# Nanobody design against bacterial small ribosomal subunit protein bS16

Target, bS16: MTVIRLTRIGRKKKPFYRVVVTDSRKRRDGGWIESIGYYNPLSEPKDIKIDKERLNYWKGVGAKMSERVEKLSQKA

Starting nanobody, numbered sequentially along the chain: QVQLVESGGGLVQPGGSLRLSCAASGSDFSLNDHGWYRQAPGKQRELVAHILINGITNYADSVKGRFTISRDNAKNTVYLQMNSLKPEDTAVYYCNEDRGLRSLYPGGPPRSYSSWGQGTQVTVSS

Modelled complex:
Amino acid sequence: MTVIRLTRIGRKKKPFYRVVVTDSRKRRDGGWIESIGYYNPLSEPKDIKIDKERLNYWKGVGAKMSERVEKLSQKA
Amino acid sequence: QVQLVESGGGLVQPGGSLRLSCAASGSDFSLNDHGWYRQAPGKQRELVAHILINGITNYADSVKGRFTISRDNAKNTVYLQMNSLKPEDTAVYYCNEDRGLRSLYPGGPPRSYSSWGQGTQVTVSS
């Protein structure tokens, strides 16, 4: 199943996230199909970017958003 | 489609400097990691430097302190400043835009969902 979720990059206690399309069975070994955005929770203002065309494409082909991505997409 | 065009290679004496540029098009530049790789004759392609979307950089040990990767999101361009060049730096240098698996394997070969430039020759000889 294809999912849209956050993957963490950055140092311990300094989170930065990619918004990625990936297989729901994928572990943190680093695989994703496409990177469609990022989220920096430590910036002021918080820095959120999501490519809406790519998001809509993947949603249209049945990908499921995680709750965190769903909330971020509303703010982006 | 993604296109990467390298420039700035050439012939330089040991101790000299070169600045490589890689202009990217056909993708959302700020969402992807970028890197420079090199391949000398008879050797495997190796990572030289990469820069993540959050600005974190990583360098091969052989170039630390001499090379600097940077990028300009407004120009969709990634750079490699090469100082204190040595004959061992002689290689074809390739620009990479990583949209997939390779961004999570530091130092690993690029794979899947990546775009590569055609390469630019850097030759360091006295």
């Amino acid at each position: 199943m294809t999912v849209i979720r956050l993957t963490r990059i950055g140092r311990k206690k300094k989170p930065f996230y990619r918004v990625v399309v990936t297989d729901s069975r994928k572990r943190r070994d680093g695989g994703w199909i496409e990177s469609i955005g990022y989220y920096n929770p430590l910036s002021e203002p918080k820095d959120i970017k999501i490519d809406k065309e790519r998001l809509n494409y993947w949603k249209g082909v049945g990908a499921k958003m995680s709750e965190r991505v769903e909330k971020l997409s509303q703010k982006a | 489609q993604v296109q990467l065009v390298e420039s700035g290679g050439g012939l330089v004496q040991p101790g000299g400097s070169l600045r490589l540029s890689c202009a990217a098009s056909g993708s959302d530049f700020s969402l992807n990691d970028h890197g420079w790789y090199r391949q000398a004759p008879g050797k495997q392609r190796e990572l030289v430097a990469h820069i993540l979307i959050n600005g974190i950089t990583n360098y091969a040990d052989s170039v630390k302190g001499r090379f600097t990767i940077s990028r300009d999101n407004a120009k969709n361009t990634v750079y490699l400043q090469m100082n204190s060049l040595k004959p061992e730096d002689t290689a074809v240098y390739y620009c990479n835009e990583d949209r997939g698996l390779r961004s999570l394997y530091p130092g690993g070969p690029p794979r899947s969902y990546s775009s590569w430039g055609q390469g630019t020759q850097v030759t360091v000889s006295s």

All structures and binding effects here are computed predictions, not experimental measurements.

## Mutant 1

With Asn54Trp and Leu104Met, the nanobody is predicted to bind much more weakly than the starting design. Asn54 in CDR2 rests against target Ile9 and Phe16, while Leu104 in CDR3 has no stable partner. The mutant cannot be placed reliably, so crowding by tryptophan is only a possibility.

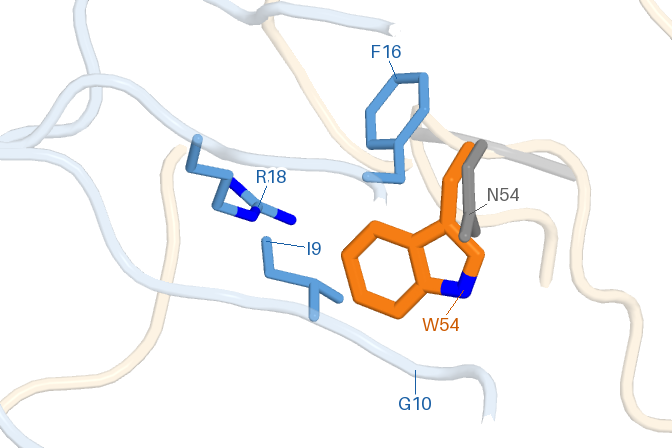
Asn54Trp near target Ile9 and Phe16, with the old side chain gray, the new one orange and target residues blue. Each close-up shows one of several predicted models, with close polar atoms joined by dashes; a bond that most other predictions lack is treated as absent in the text.

## Mutant 2

Asp28Glu with Leu101Asp scores above the starting design and becomes the best design so far. In CDR1, Glu28 keeps the salt bridge to target Lys49 and no longer sits close to the like-charged target Asp51. In CDR3, Leu101 only grazes target Trp32, whereas Asp101 lies against it and hydrogen-bonds to its backbone. Either change could help.

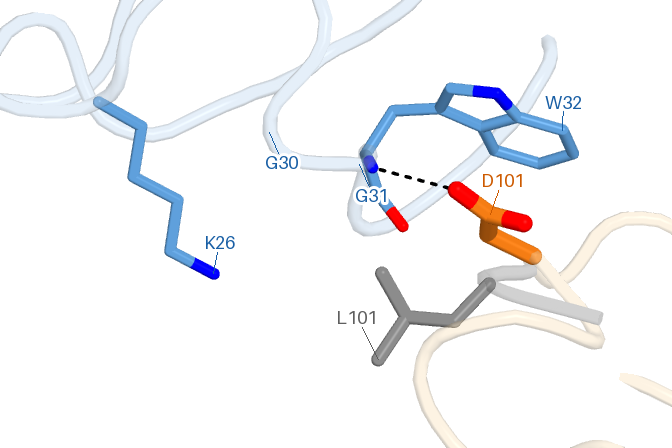
Leu101Asp near target Gly31 and Trp32.

## Mutant 3

Predicted affinity is far lower with Ser30Arg and Leu31Lys, and neither is kept. In CDR1, Ser30 hydrogen-bonds to target Lys49, and Leu31 nestles against target Gly37, Tyr38, Lys49 and Asp51. No reliable binding mode emerges, perhaps because two long, positive side chains suit the surroundings of Lys49 poorly.

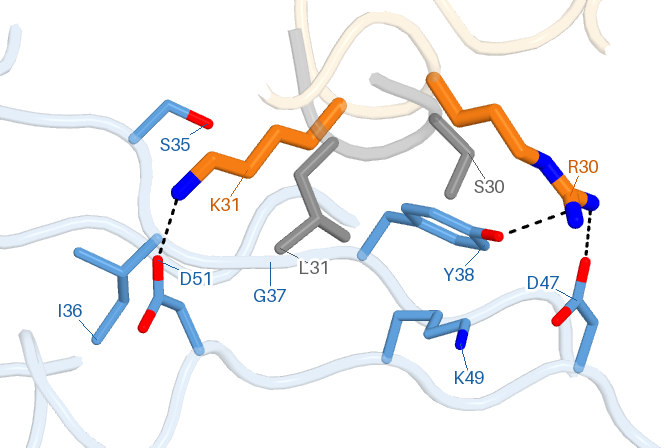
Leu31Lys and Ser30Arg near target Tyr38, Lys49 and Asp51.

## Mutant 4

Ser30Met with Gly100Arg scores far below the best design so far. Gly100 in CDR3 only brushes target Trp32 and Ile33, while Arg100 leans on Ile33 and hydrogen-bonds to its backbone. Met30, however, loses serine's bond to target Lys49 and finds no steady replacement. That loss may outweigh the gain.

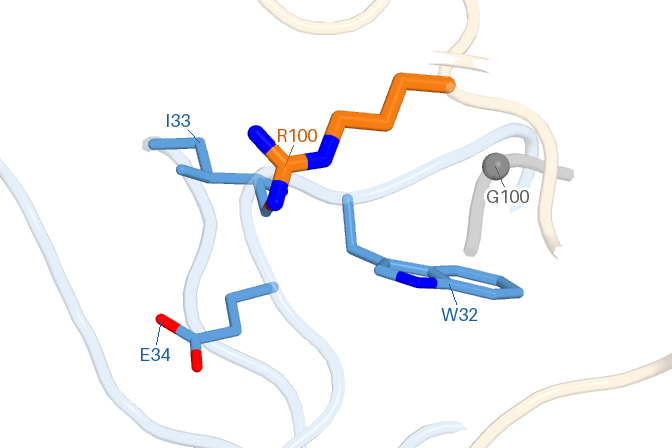
Gly100Arg near target Trp32, Ile33 and Glu34, with the previous binder laid onto the new pose.

## Mutant 5

Ser30Thr and Leu52Asn make predicted binding much weaker. They replace the serine bonded to target Lys49 and a CDR2 leucine that skims target Arg18. Threonine retains a hydroxyl, yet the mutant's placement is uncertain, and the contacts cannot show which substitution is responsible.

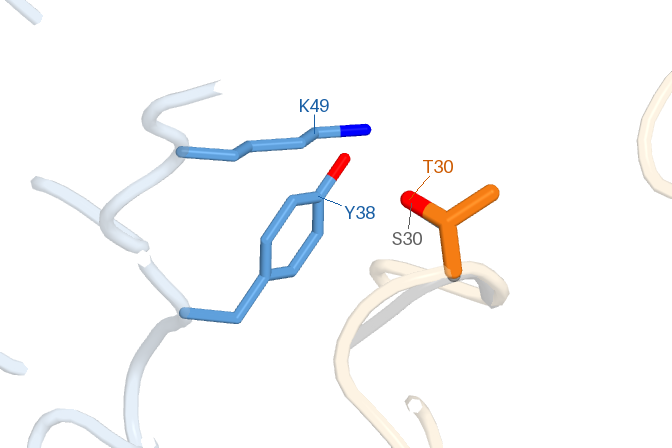
Ser30Thr near target Tyr38 and Lys49, with the mutant laid onto the earlier pose.

## Mutant 6

The mutant carrying Arg99Glu and Asp101Pro is predicted to bind far more weakly. Arg99 in CDR3 forms salt bridges with target Glu34 and Asp51 and a backbone-to-backbone hydrogen bond with target Ser35, despite the nearby positive charge of target Arg54. No dependable pose is found. Glutamate would probably repel both acids, and proline lacks the polar groups with which Asp101 could bond to target Trp32.

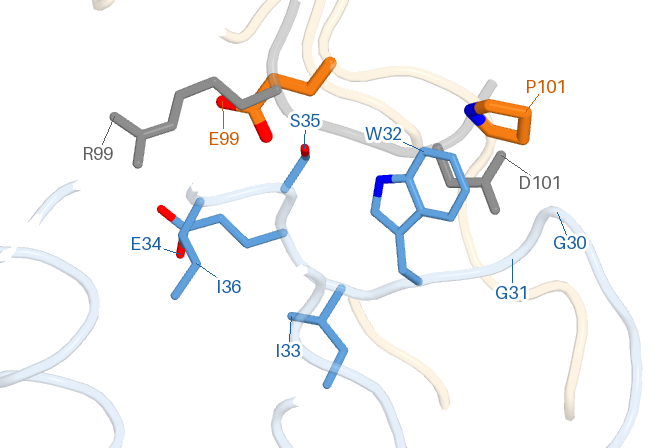
Arg99Glu and Asp101Pro near target Trp32, Glu34 and Ser35.

## Mutant 7

Combining Asp33Trp with Leu104Phe lowers predicted affinity sharply. Asp33 in CDR1 forms a salt bridge with target Arg18, and Leu104 now lies against target Gly31. The mutant has no well-defined position on the target. Losing the charge pair is a plausible cause, as is the added aromatic bulk.

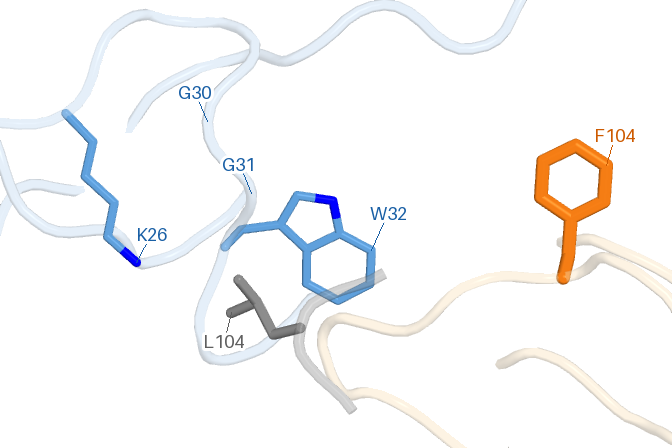
Leu104Phe near target Gly31 and Trp32, with the mutant laid onto the earlier pose.

## Mutant 8

Gly100Phe with Asp101Pro scores well below the best design so far. The binder shifts, and Phe100 makes only glancing contact with target Gly31 and Trp32. Pro101 still meets Trp32 but loses the hydrogen bond to its backbone, suggesting that nonpolar contact alone serves this target loop less well.

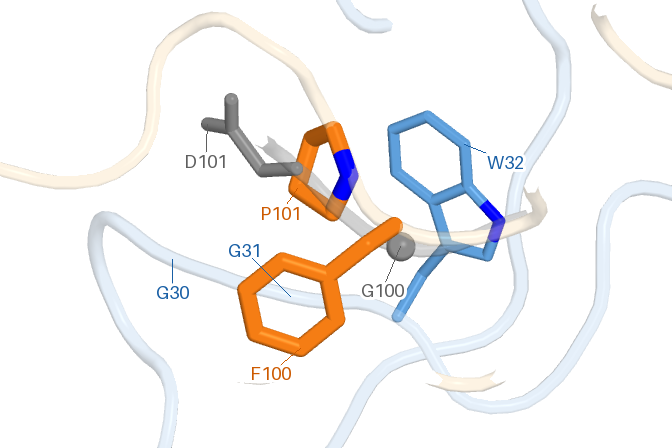
Asp101Pro and Gly100Phe near target Gly31 and Trp32, with the previous binder laid onto the new pose.

## Mutant 9

Predicted binding is much weaker with Arg99Lys and Asp101Val. Lys99 retains the positive charge but loses both salt bridges and the bond to target Ser35, merely grazing target Trp32. Val101 gives up the backbone hydrogen bond and only brushes target Gly31 and Trp32. Arginine's broad, forked tip may span the two target acids in a way lysine cannot.

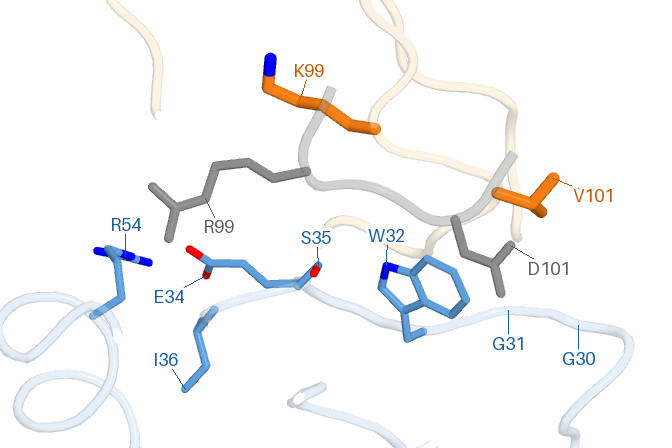
Arg99Lys and Asp101Val near target Trp32, Glu34 and Ser35.

## Mutant 10

Leu31Gln and Arg99Asn together give a far lower predicted affinity. Neutral amides replace both the leucine beside target Tyr38 and the arginine bridging target Glu34 and Asp51. The model cannot settle on a pose, possibly because two anchors are removed at once.

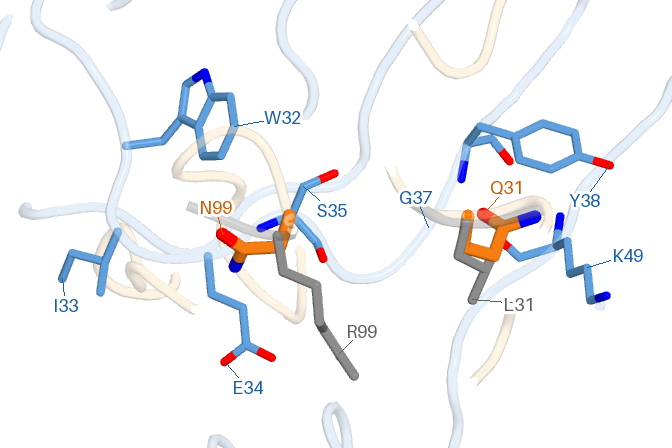
Leu31Gln and Arg99Asn near target Glu34, Tyr38 and Lys49, with the mutant laid onto the earlier pose.

## Mutant 11

With Ile53Glu and Tyr113Asn, the design is predicted to bind much more weakly. Ile53 in CDR2 sits against target Ile9, Phe16 and Arg18, and Tyr113 in CDR3 against target Ile33 and Glu34. The new pose is unreliable. Even with Arg18 nearby, a carboxylate may be costly to bury against the nonpolar Ile9 and Phe16.

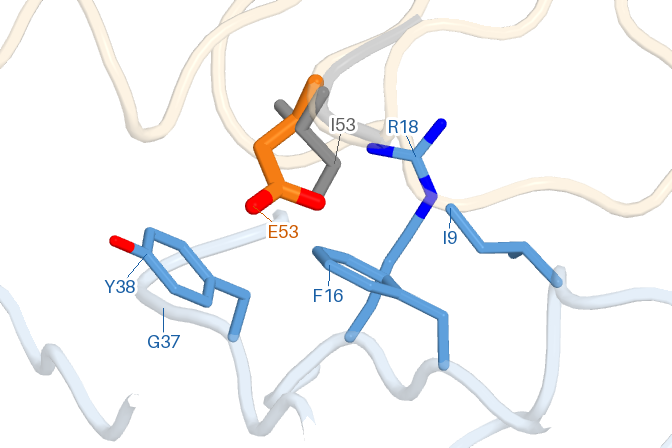
Ile53Glu near target Ile9, Phe16 and Arg18, with the mutant laid onto the earlier pose.

## Mutant 12

Leu31Gly with Gly100Arg scores far below the best design so far, which is still mutant 2. Glycine removes the side chain that meets target Gly37, Tyr38, Lys49 and Asp51, and no trustworthy pose remains. Arg100 also appears in mutant 4, so its replacement of a lightly contacting glycine may contribute.

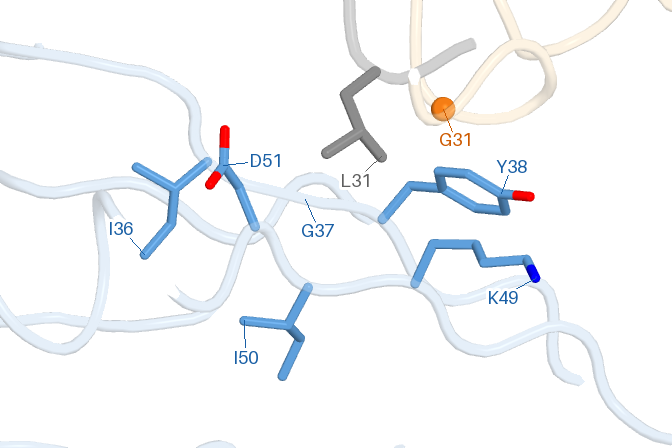
Leu31Gly near target Gly37, Tyr38, Lys49 and Asp51.

## Mutant 13

Glu28Asp with Asp98Gly is predicted to bind more tightly and becomes the best design so far. Position 28 returns to aspartate and keeps its salt bridge to target Lys49. Position 98 in CDR3 has no stable target contact before or after, but neighboring Arg99 now also presses against target Ser35. Glycine may let the loop settle better, though its effect is not isolated.

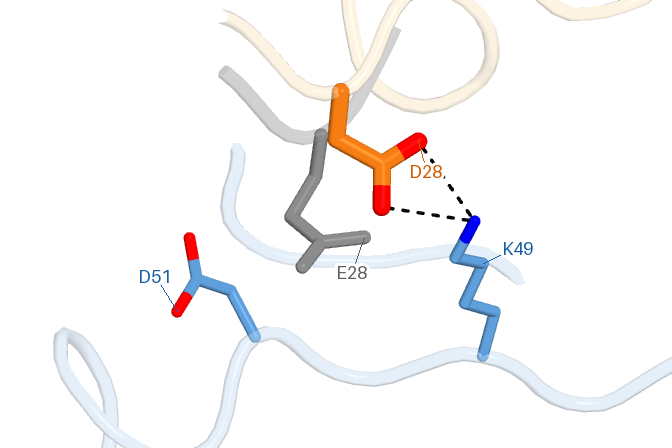
Glu28Asp near target Lys49 and Asp51.

## Mutant 14

Predicted affinity is lower with Asn54Tyr and Asp101Glu, and both are dropped. Tyr54 keeps asparagine's contact with target Phe16 but loses target Ile9, which binder Ile56 picks up. Glu101 preserves the backbone hydrogen bond to target Trp32 and also reaches target Gly31. These contacts do not clearly explain the decline.

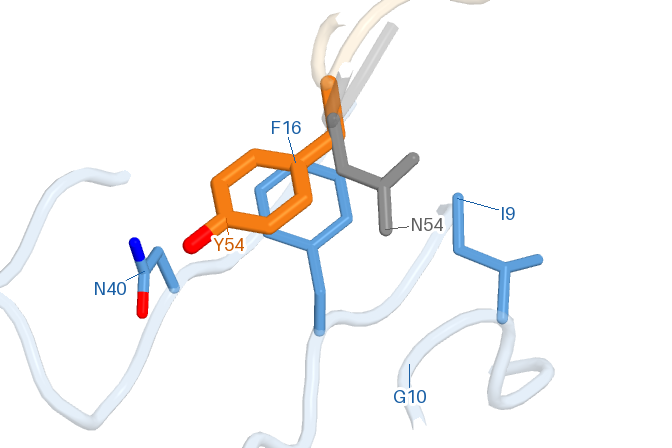
Asn54Tyr near target Ile9 and Phe16.

## Mutant 15

Ser30Gly and Leu31Val make predicted binding far weaker. Gly30 loses the bond to target Lys49 and only skims target Tyr38. As the binder shifts, Val31 gains target Ile36 and a backbone hydrogen bond to Ser35 but leaves Asp51, which binder Asp28 now approaches with like charge. Arg99 loses its bonds to target Ser35 and Asp51, and Asp101 its bond to target Trp32. Small CDR1 side chains thus appear to help position CDR3.

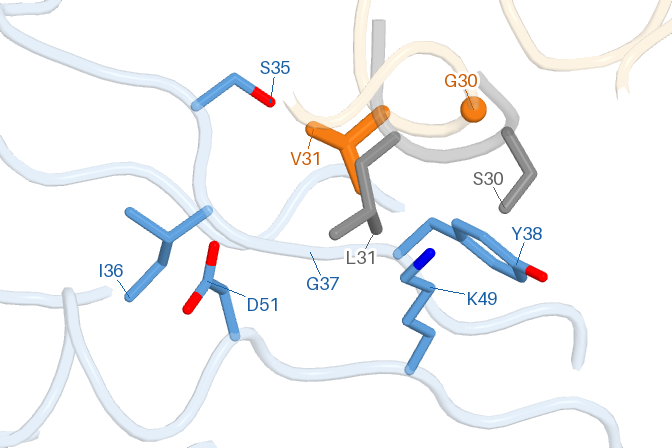
Leu31Val and Ser30Gly near target Ser35, Tyr38 and Lys49.

## Mutant 16

Leu52Phe with Leu104Val scores far below the best design so far. The leucines only graze target Arg18 and Trp32, respectively, and neither replacement holds a steady contact. Binder Asp101 also loses its hold on target Trp32, and binder Tyr113 leaves target Ile33. The leucines may matter mainly by supporting loop shape.

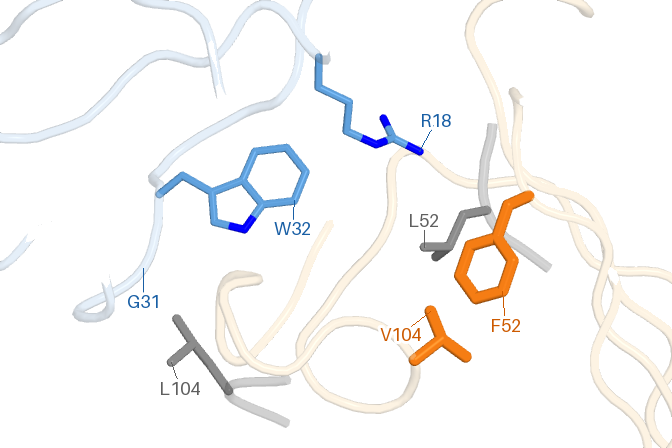
Leu52Phe and Leu104Val near target Arg18, Gly31 and Trp32.

## Mutant 17

The Asp28Ile and Ile53Phe mutant is predicted to bind more weakly. Phe53 meets the same target residues as isoleucine: Ile9, Phe16, Arg18 and Tyr38. Ile28 trades the salt bridge with target Lys49 for contact with target Asp51. The pose shifts, Ser30 loses its bond to Lys49, and Leu31 moves from Lys49 and Asp51 toward target Ser35 and Ile36. Releasing Lys49 is a likely cost.

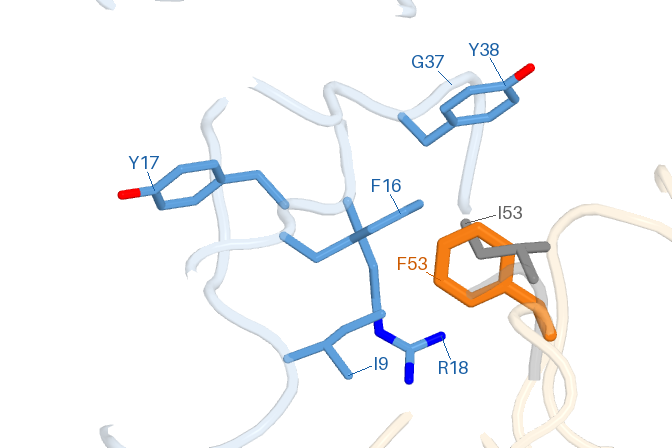
Ile53Phe near target Ile9, Phe16, Arg18 and Tyr38.

## Mutant 18

Predicted binding is stronger with Leu52Ile and Tyr113Lys, and both are kept. Ile52 lightly touches target Ile9 as well as Arg18, while Lys113 gives up tyrosine's contacts with target Ile33 and Glu34. The contacts do not explain the gain, but they suggest that the tyrosine is dispensable.

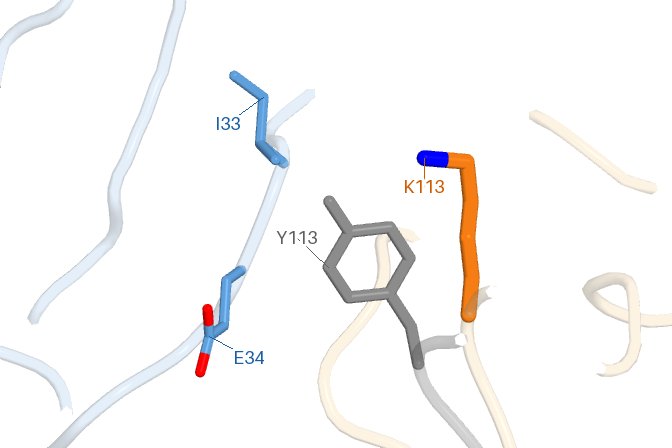
Tyr113Lys near target Ile33 and Glu34.

## The resulting design

Mutant 18 is the best overall, with a confidently modelled interface and a predicted affinity far above that of the start. It carries Leu52Ile, Asp98Gly, Leu101Asp and Tyr113Lys.

Final sequence: QVQLVESGGGLVQPGGSLRLSCAASGSDFSLNDHGWYRQAPGKQRELVAHIIINGITNYADSVKGRFTISRDNAKNTVYLQMNSLKPEDTAVYYCNEGRGDRSLYPGGPPRSKSSWGQGTQVTVSS

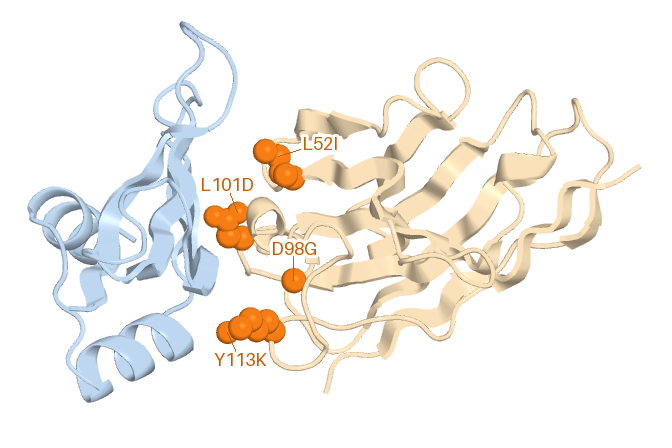
The final complex, with the target pale blue, the binder pale orange and side chains that differ from the start as orange spheres.

## What the predictions favor

Substitutions come in pairs throughout, so preferences at single positions are inferences.

In CDR1, the predictions favor an acid at 28 and serine at 30, both holding target Lys49. Leucine at 31 fits against target Gly37 and Tyr38, and aspartate at 33 pairs with target Arg18. In CDR2, nonpolar Ile53 and compact Asn54 cover target Ile9 and Phe16. In CDR3, arginine at 99 bridges target Glu34 and Asp51 while its backbone bonds to target Ser35, and aspartate at 101 hydrogen-bonds to the backbone of target Trp32.

The predictions argue against replacing Ser30, Leu31 or Arg99, even with similar residues. They also disfavor aromatic residues at 33, 52, 53 and 54, negative charge at 53, larger side chains at 100, and proline or valine at 101. Lightly contacting positions such as 52 and 104 deserve care too, since they may shape the loops that carry the interface.